Scientist: The target is PurS, a subunit of phosphoribosylformylglycinamidine synthase. Where does our nanobody sit on it?

Colleague: Across a helix, a strand and nearby loops. The structures and binding effects we discuss are all computed, not measured.

Scientist: Here is the target: MSTYVVHVIIENKPNISDPEGDTILNDLVLKSKNSSIKKIRAGKILKFTIEASNKKKAEKTVENICQELRIFNPLVSNVVIETKTN

And the starting nanobody, numbered sequentially like the target: QVQLQESGGGSVQPGGSLTLSCAASGYTERITYMGWFRQAPGKENEGVAAISVKFGNTTYADSVKGRFTISRDNAKDTVYLRMNSLKPEDTAIYYCASSVFTGSGRRQLYYWGQGTQVTVSS

The predicted pose of the binder on its target:
Amino acid sequence: MSTYVVHVIIENKPNISDPEGDTILNDLVLKSKNSSIKKIRAGKILKFTIEASNKKKAEKTVENICQELRIFNPLVSNVVIETKTN
Amino acid sequence: QVQLQESGGGSVQPGGSLTLSCAASGYTERITYMGWFRQAPGKENEGVAAISVKFGNTTYADSVKGRFTISRDNAKDTVYLRMNSLKPEDTAIYYCASSVFTGSGRRQLYYWGQGTQVTVSS
Repeated sequence: MSTYVVHVIIENKPNISDPEGDTILNDLVLKSKNSSIKKIRAGKILKFTIEASNKKKAEKTVENICQELRIFNPLVSNVVIETKTN
Repeated sequence: QVQLQESGGGSVQPGGSLTLSCAASGYTERITYMGWFRQAPGKENEGVAAISVKFGNTTYADSVKGRFTISRDNAKDTVYLRMNSLKPEDTAIYYCASSVFTGSGRRQLYYWGQGTQVTVSS
């Protein structure tokens, strides 16, 4: 058994609005002299510290947890699951 | 590769019902979600319903909650969308979609059907 940190990176699908990114763009970045920035998209990273026998099992366990417990909404989100080794 | 084949589209009057089906074939062992998306003329693609293949839990768009039911045949890689109390606003091309985690970084990859037309009009 080893300790793994599995990152679940969650962001809205391209056609879904991103209020946090839009606010940063419109209320901060575009009010400065940074007109070259056309779009800002925000996301979340959930970091799962998990004991598992290998990296593949760690990632699969976190993937299953996300599906079972509805950690993200599959209709509106894109997700990347990746392991960081310490 | 995953292939998806929809069926069950058609025309109905408001208040009517239809059931859509989608059969998956190919490398189906890696599918994590199956679901339905729709696109009405001049509108953005909208997620309608999804079901977790492993756990069976479901997710619905607010606009269809209480009217639509997604289900999966446990013995087959087939999902159904039972649509009740249909409204003119439900008129769209309905696309079956499936997601897998594949590639570097275990990104979600989506496979799409060709779509089936649902028309709700008097």

Which residues meet?

Colleague: The binder's CDR1 and CDR2 lie against the target's helix around Gln67 and its loop from Arg70 to Leu75. CDR3 follows the target's strand from Val79 to Ile81, and the framework reaches its Lys13 and Asn15.

Scientist: Changes are always in the binder, each variant judged against the running best. What about aspartate in place of Ser52 and alanine in place of Gly105?

Colleague: The modelled interaction gets much weaker. Ser52 hydrogen-bonds to the target's Gln67, and Gly105 pairs backbones with its Ile81. The variant has no reliable placement, so its contacts cannot show which change hurts.

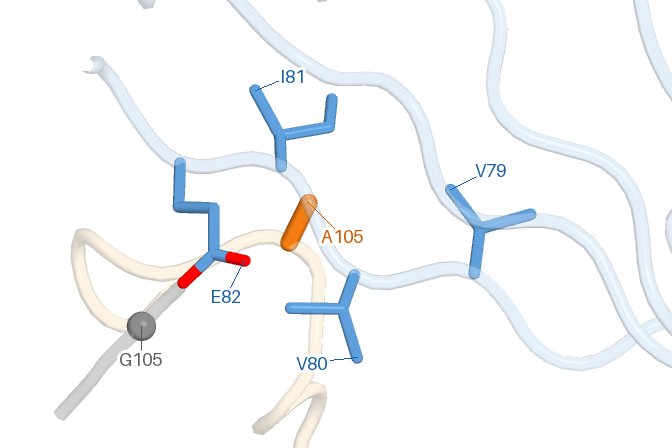
Alanine in place of Gly105, overlaid on the earlier pose near Val79 to Glu82, with the old residue gray, the new orange and the target blue. Here and below, any dashes link polar atoms that lie close in one sampled model; a bond that most other predictions lack is treated as absent in the text.

Scientist: Arginine in place of Asn57, with tryptophan in place of Phe101?

Colleague: That is expected to reduce affinity. Arg57 keeps Asn57's hydrogen bond to the target's Glu68 backbone, loses the one to Gln67, and brings positive charge near its Arg70, which may repel it. Trp101 retains the phenylalanine's contacts and adds the target's Cys66.

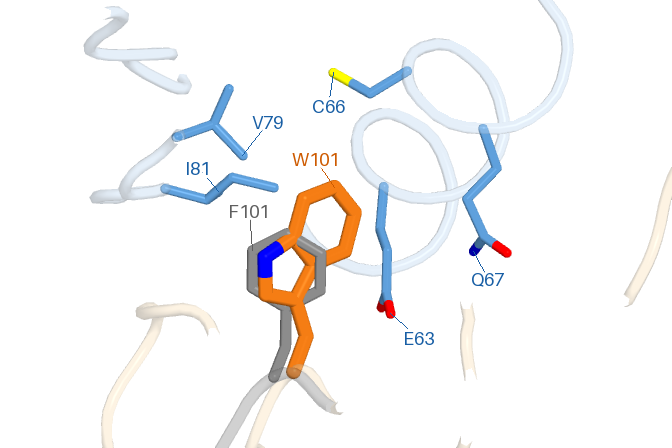
Tryptophan in place of Phe101, with the target's Glu63, Cys66, Val79 and Ile81.

Scientist: And leucine in place of Phe55, plus isoleucine in place of Phe101?

Colleague: Expected affinity falls sharply. Phe55 covers the target's Asn64, Gln67 and Glu68, and Phe101 its Glu63, Val79 and Ile81. Smaller branched side chains may fill these spaces poorly, but the variant's position is too uncertain to tell.

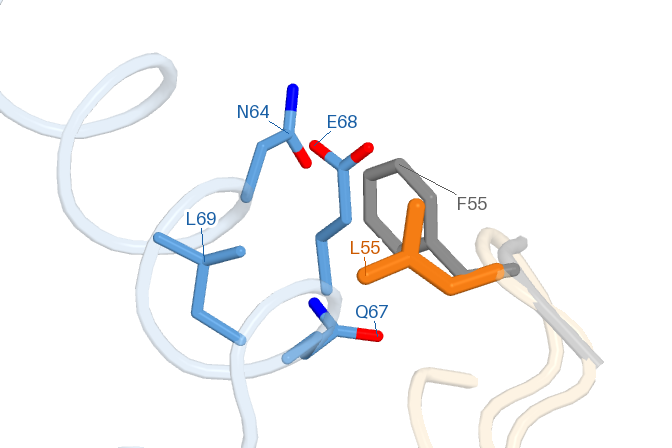
Leucine in place of Phe55, overlaid on the earlier pose beside the target's Asn64, Gln67 and Glu68.

Scientist: Suppose leucine in place of Phe55 comes with lysine in place of Tyr110.

Colleague: The modelled interaction again gets far weaker, with no trustworthy pose. Tyr110 hydrogen-bonds to the target's Lys13, which another lysine might repel. Leu55 recurs, making it suspect without isolating it.

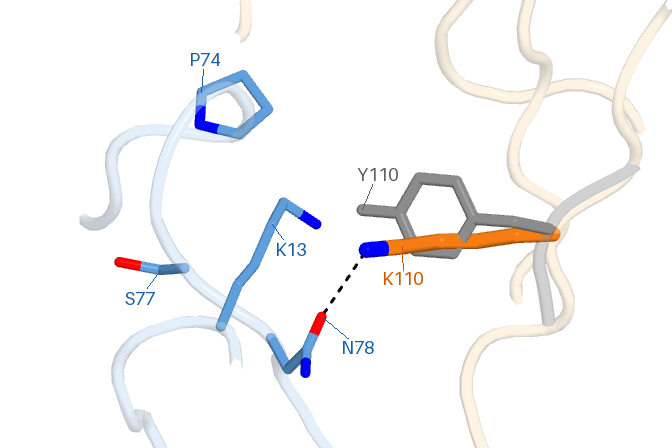
Lysine in place of Tyr110, near the target's Lys13 and Pro74.

Scientist: How about tryptophan in place of Phe101 and valine in place of Arg107?

Colleague: Expected affinity stays about level, so the starting design remains the running best. Trp101 gains a hydrogen bond to the target's Glu63 but leaves Val79. Val107 gives up arginine's contact with the target's Val80 and only grazes Val79. Gains and losses may cancel.

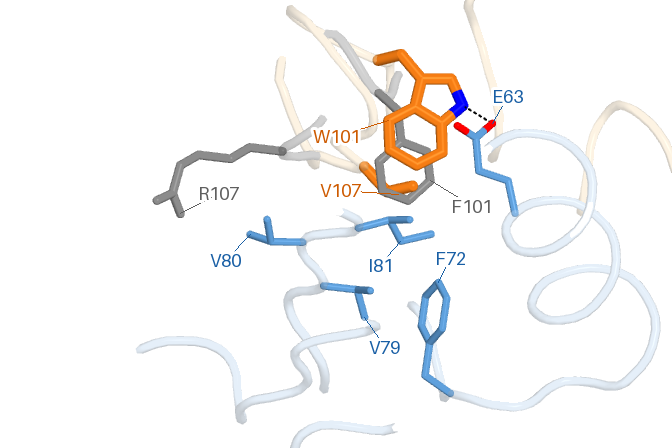
Tryptophan in place of Phe101 and valine in place of Arg107, with the target's Glu63 and Val79 to Ile81.

Scientist: Proline in place of Gly105, and threonine in place of Leu109?

Colleague: These are expected to enhance affinity, and both are carried forward. Proline cannot donate a backbone hydrogen bond, but the binder's Arg106 takes over the pairing with the target's Ile81, while the proline ring rests against its Val80 and Glu82. Position 109 has no lasting target contact either way, so its share is unclear.

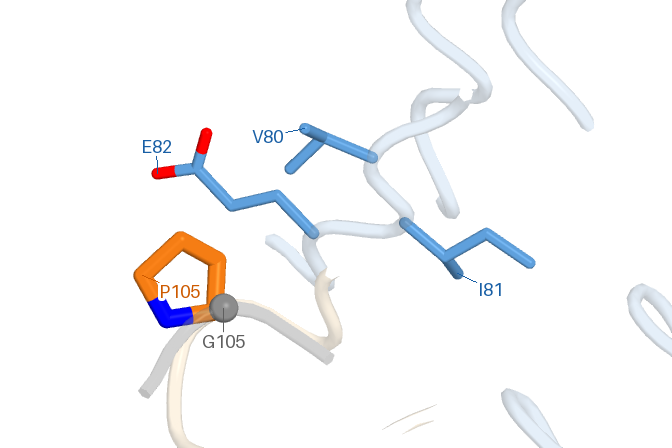
Proline in place of Gly105, beside the target's Val80, Ile81 and Glu82.

Scientist: What of phenylalanine in place of Tyr33, with alanine in place of Pro105?

Colleague: The modelled interaction gets weaker. Phe33 meets the same target residues as tyrosine, Gln67, Phe72 and Pro74, whereas Ala105 merely brushes the strand. Losing proline's contact and rigidity could explain it, though the binder's Ser52 also loses its hydrogen bond.

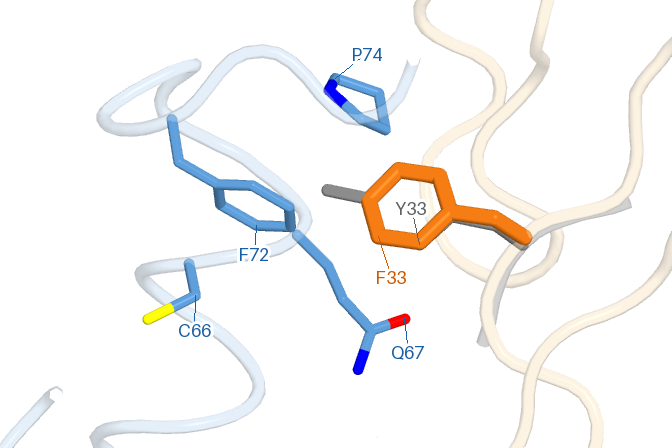
Phenylalanine in place of Tyr33, with the target's Gln67, Phe72 and Pro74.

Scientist: Alanine in place of Ser52 and isoleucine in place of Thr58?

Colleague: Expected affinity hardly moves, and neither is kept. Ala52 cannot make serine's hydrogen bond to the target's Gln67, while Ile58's backbone bonds to its Arg70, which Thr58 now only skims. The serine's bond seems dispensable, or compensated.

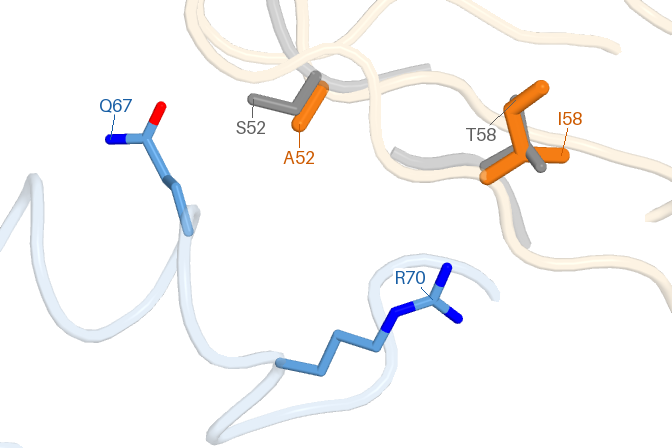
Alanine in place of Ser52 and isoleucine in place of Thr58, near the target's Gln67 and Arg70.

Scientist: Take valine in place of Asn57 and leucine in place of Gln108.

Colleague: The modelled interaction gets stronger, giving a new running best. Val57 trades hydrogen bonds to the helix backbone for close contact with the target's Glu68. Leu108 drops glutamine's side-chain bond to the target's Val79 but keeps the backbone pairing and the contact with its Phe72, which the binder's Phe101 now reaches too. Better hydrophobic burial plausibly outweighs the lost bonds.

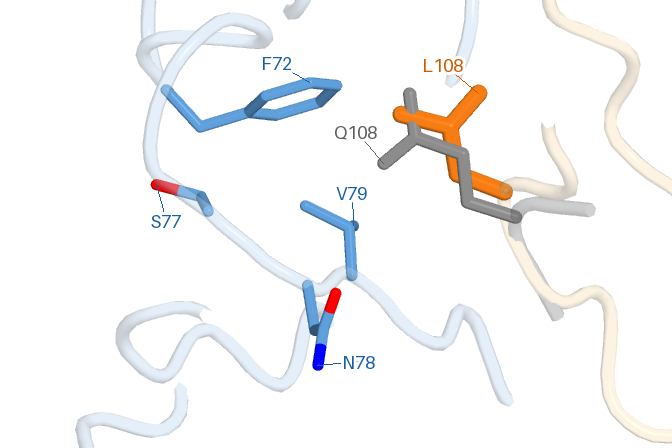
Leucine in place of Gln108, beside the target's Phe72 and Val79.

Scientist: Isoleucine in place of Tyr33, together with tyrosine in place of Val57?

Colleague: That pair is expected to reduce affinity greatly. Ile33 still meets the target's Phe72 and Pro74 but loses Gln67, and Tyr57 shifts from the target's Glu68 to Arg70. The binder's Phe55 also leaves Asn64, suggesting a looser hold on the helix.

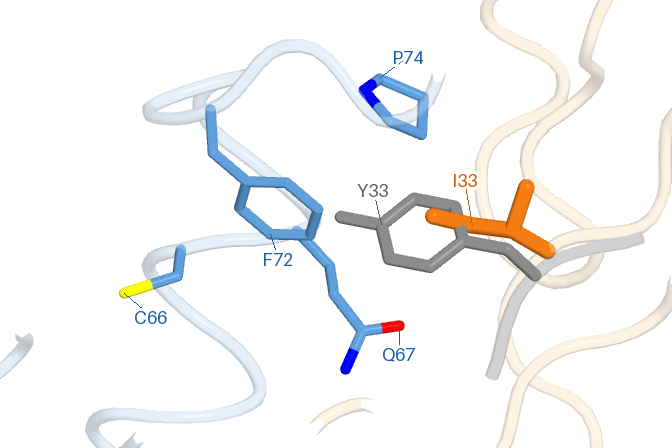
Isoleucine in place of Tyr33, with the target's Gln67, Phe72 and Pro74.

Scientist: And threonine in place of Tyr33, with tyrosine in place of Phe101?

Colleague: The modelled interaction weakens. Both new residues hydrogen-bond to the target's Gln67, but position 33 loses the target's Phe72 and Pro74, and position 101 its Phe72 and Val79. Polar bonds apparently cannot replace that nonpolar cover.

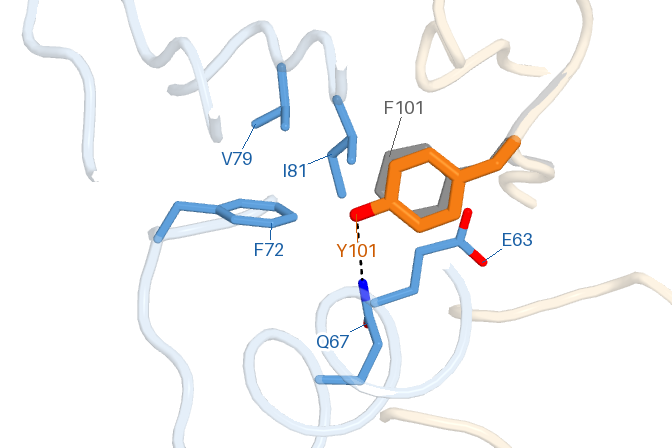
Tyrosine in place of Phe101, among the target's Glu63, Gln67, Phe72, Val79 and Ile81.

Scientist: What happens with glutamine in place of Ser52 and arginine in place of Phe101?

Colleague: Expected affinity drops steeply. Gln52 hydrogen-bonds to the target's Gln67, which serine by now scarcely reaches, and Arg101 forms a salt bridge with its Glu63. But arginine abandons the target's Phe72, Val79 and Ile81, and the binder's Leu108 loses its backbone pairing, probably too high a price.

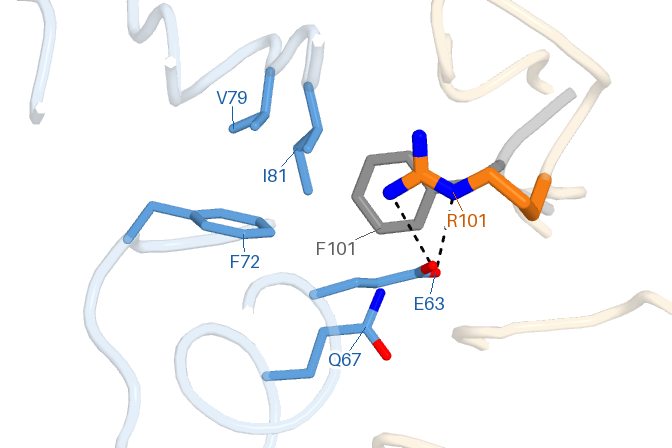
Arginine in place of Phe101, with the target's Glu63, Phe72, Val79 and Ile81.

Scientist: Glycine in place of Leu108, and histidine in place of Tyr110?

Colleague: Much weaker, in the modelled interaction. Gly108 loses both the contact with the target's Phe72 and the pairing with its Val79, perhaps because glycine leaves a gap and loosens the loop. Tyr110 currently hydrogen-bonds to the target's Pro74 backbone; histidine bonds to its Lys13 instead.

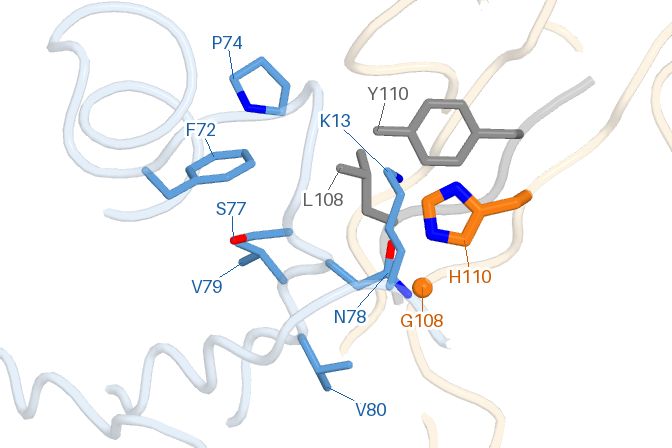
Glycine in place of Leu108 and histidine in place of Tyr110, near the target's Lys13, Phe72, Pro74 and Val79.

Scientist: Serine in place of Tyr33, plus tyrosine in place of Leu108?

Colleague: They are expected to reduce affinity. Tyr108 keeps the backbone pairing and spreads over the target's Phe72, Pro74 and Val79. Ser33, however, loses Phe72 and Pro74 and hardly reaches Gln67, so the missing ring there is the likelier cause.

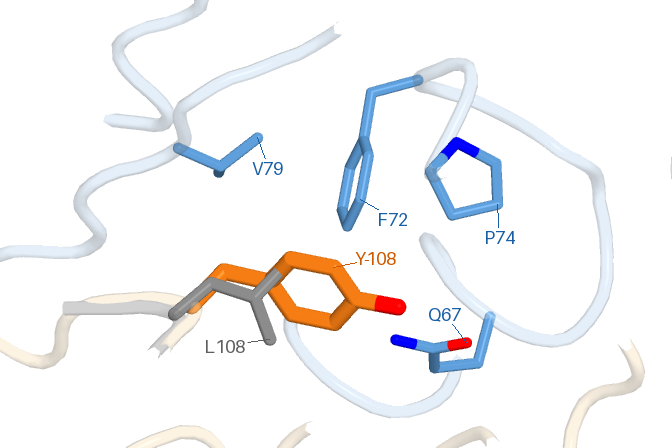
Tyrosine in place of Leu108, with the target's Phe72, Pro74 and Val79.

Scientist: How do arginine in place of Tyr33 and histidine in place of Phe101 fare?

Colleague: The modelled interaction gets far weaker, and no dependable arrangement emerges. Both original rings touch the target's Phe72, so more polar replacements may suit that patch badly, though there are no contacts to confirm it.

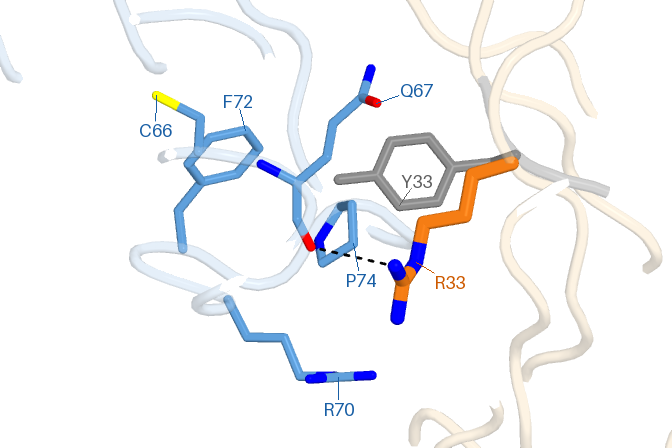
Arginine in place of Tyr33, near the target's Gln67, Arg70, Phe72 and Pro74.

Scientist: Tyrosine in place of Phe55, with aspartate in place of Tyr110?

Colleague: Expected affinity is essentially unchanged, so the running best stands. Tyr55 covers the same helix residues as phenylalanine. Asp110 exchanges the bond to the target's Pro74 backbone for a salt bridge with its Lys13, seemingly an even trade.

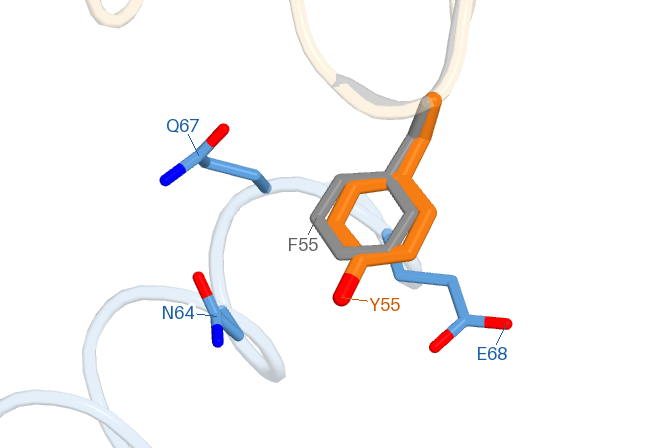
Tyrosine in place of Phe55, against the target's Asn64, Gln67 and Glu68.

Scientist: Threonine in place of Ser52 and tyrosine in place of Phe101?

Colleague: The modelled interaction stays about as strong, and neither carries forward. Thr52 sits closer against the target's Gln67, while Tyr101 keeps its Glu63 and Ile81 but loses Phe72 and Val79. This hints that Thr33 was the costlier change when paired with Tyr101 earlier.

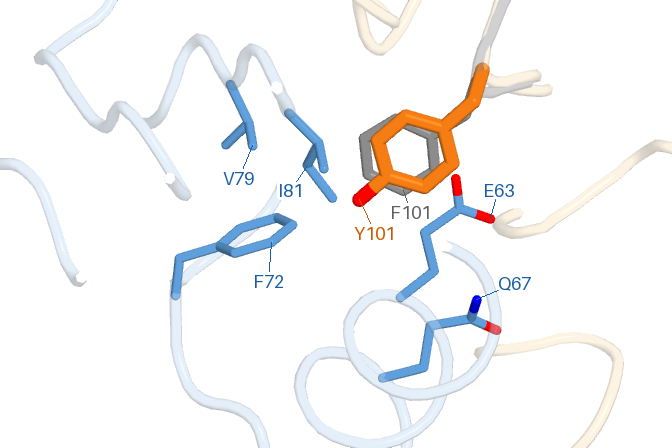
Tyrosine in place of Phe101, near the target's Glu63, Phe72, Val79 and Ile81.

Scientist: And glutamate in place of Thr59, with phenylalanine in place of Tyr110?

Colleague: Together they are expected to enhance affinity, and both are kept. The binder's Glu59 retains threonine's contact with the target's Leu75, adds Asn73 and forms a salt bridge with Arg70. Phe110 lies against the target's Pro74 instead of hydrogen-bonding to it. Complementary charge and nonpolar contact may both contribute.

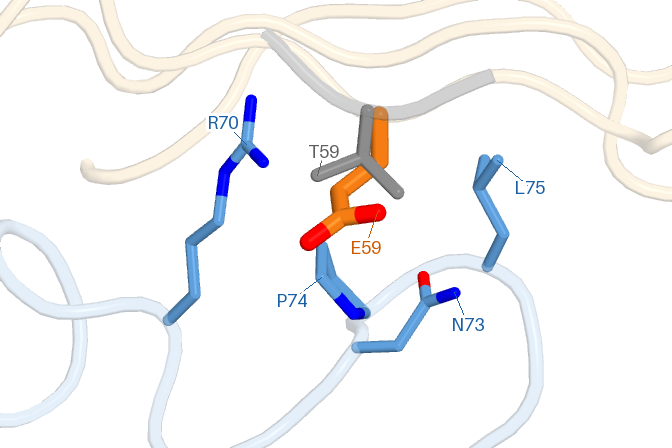
Glutamate in place of Thr59, with the target's Arg70, Asn73, Pro74 and Leu75.

Scientist: Which design is best overall?

Colleague: That one, carrying Val57, Glu59, Pro105, Leu108, Thr109 and Phe110. Its modelled interaction is far stronger than the starting design's, and its interface is predicted with confidence.

Its sequence is: QVQLQESGGGSVQPGGSLTLSCAASGYTERITYMGWFRQAPGKENEGVAAISVKFGVTEYADSVKGRFTISRDNAKDTVYLRMNSLKPEDTAIYYCASSVFTGSPRRLTFYWGQGTQVTVSS

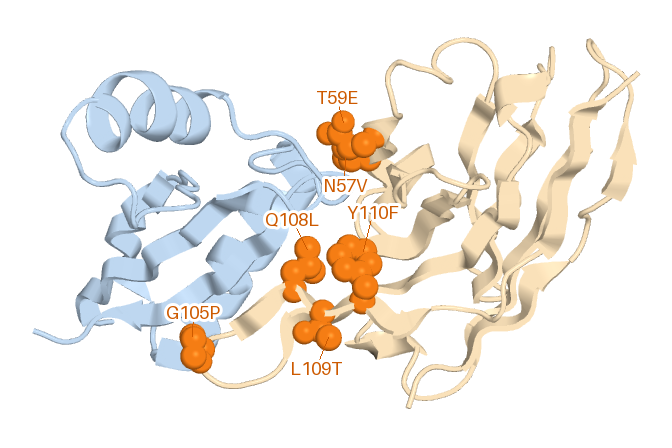
The final complex, target pale blue and binder pale orange, with side chains that differ from the start as orange spheres.

Scientist: So what does this target want from a binder?

Colleague: The predictions favor covering its nonpolar patch of Phe72, Pro74, Val79 and Ile81 with tyrosine at binder position 33, phenylalanine or a similar large ring at 101, and leucine at 108. They favor an aromatic ring at 55 against the helix, proline at 105, and backbone pairing from 106 and 108 to the target's strand. Around its Arg70, they favor valine at 57 and glutamate at 59. Position 110 is more flexible, with phenylalanine in the best design.

Since changes come in pairs, individual credit remains an inference. Still, the predictions argue against small or aliphatic residues at 33, glycine at 108, positive charge near the target's Arg70 or Lys13, and uncovering the nonpolar patch to gain a hydrogen bond or salt bridge.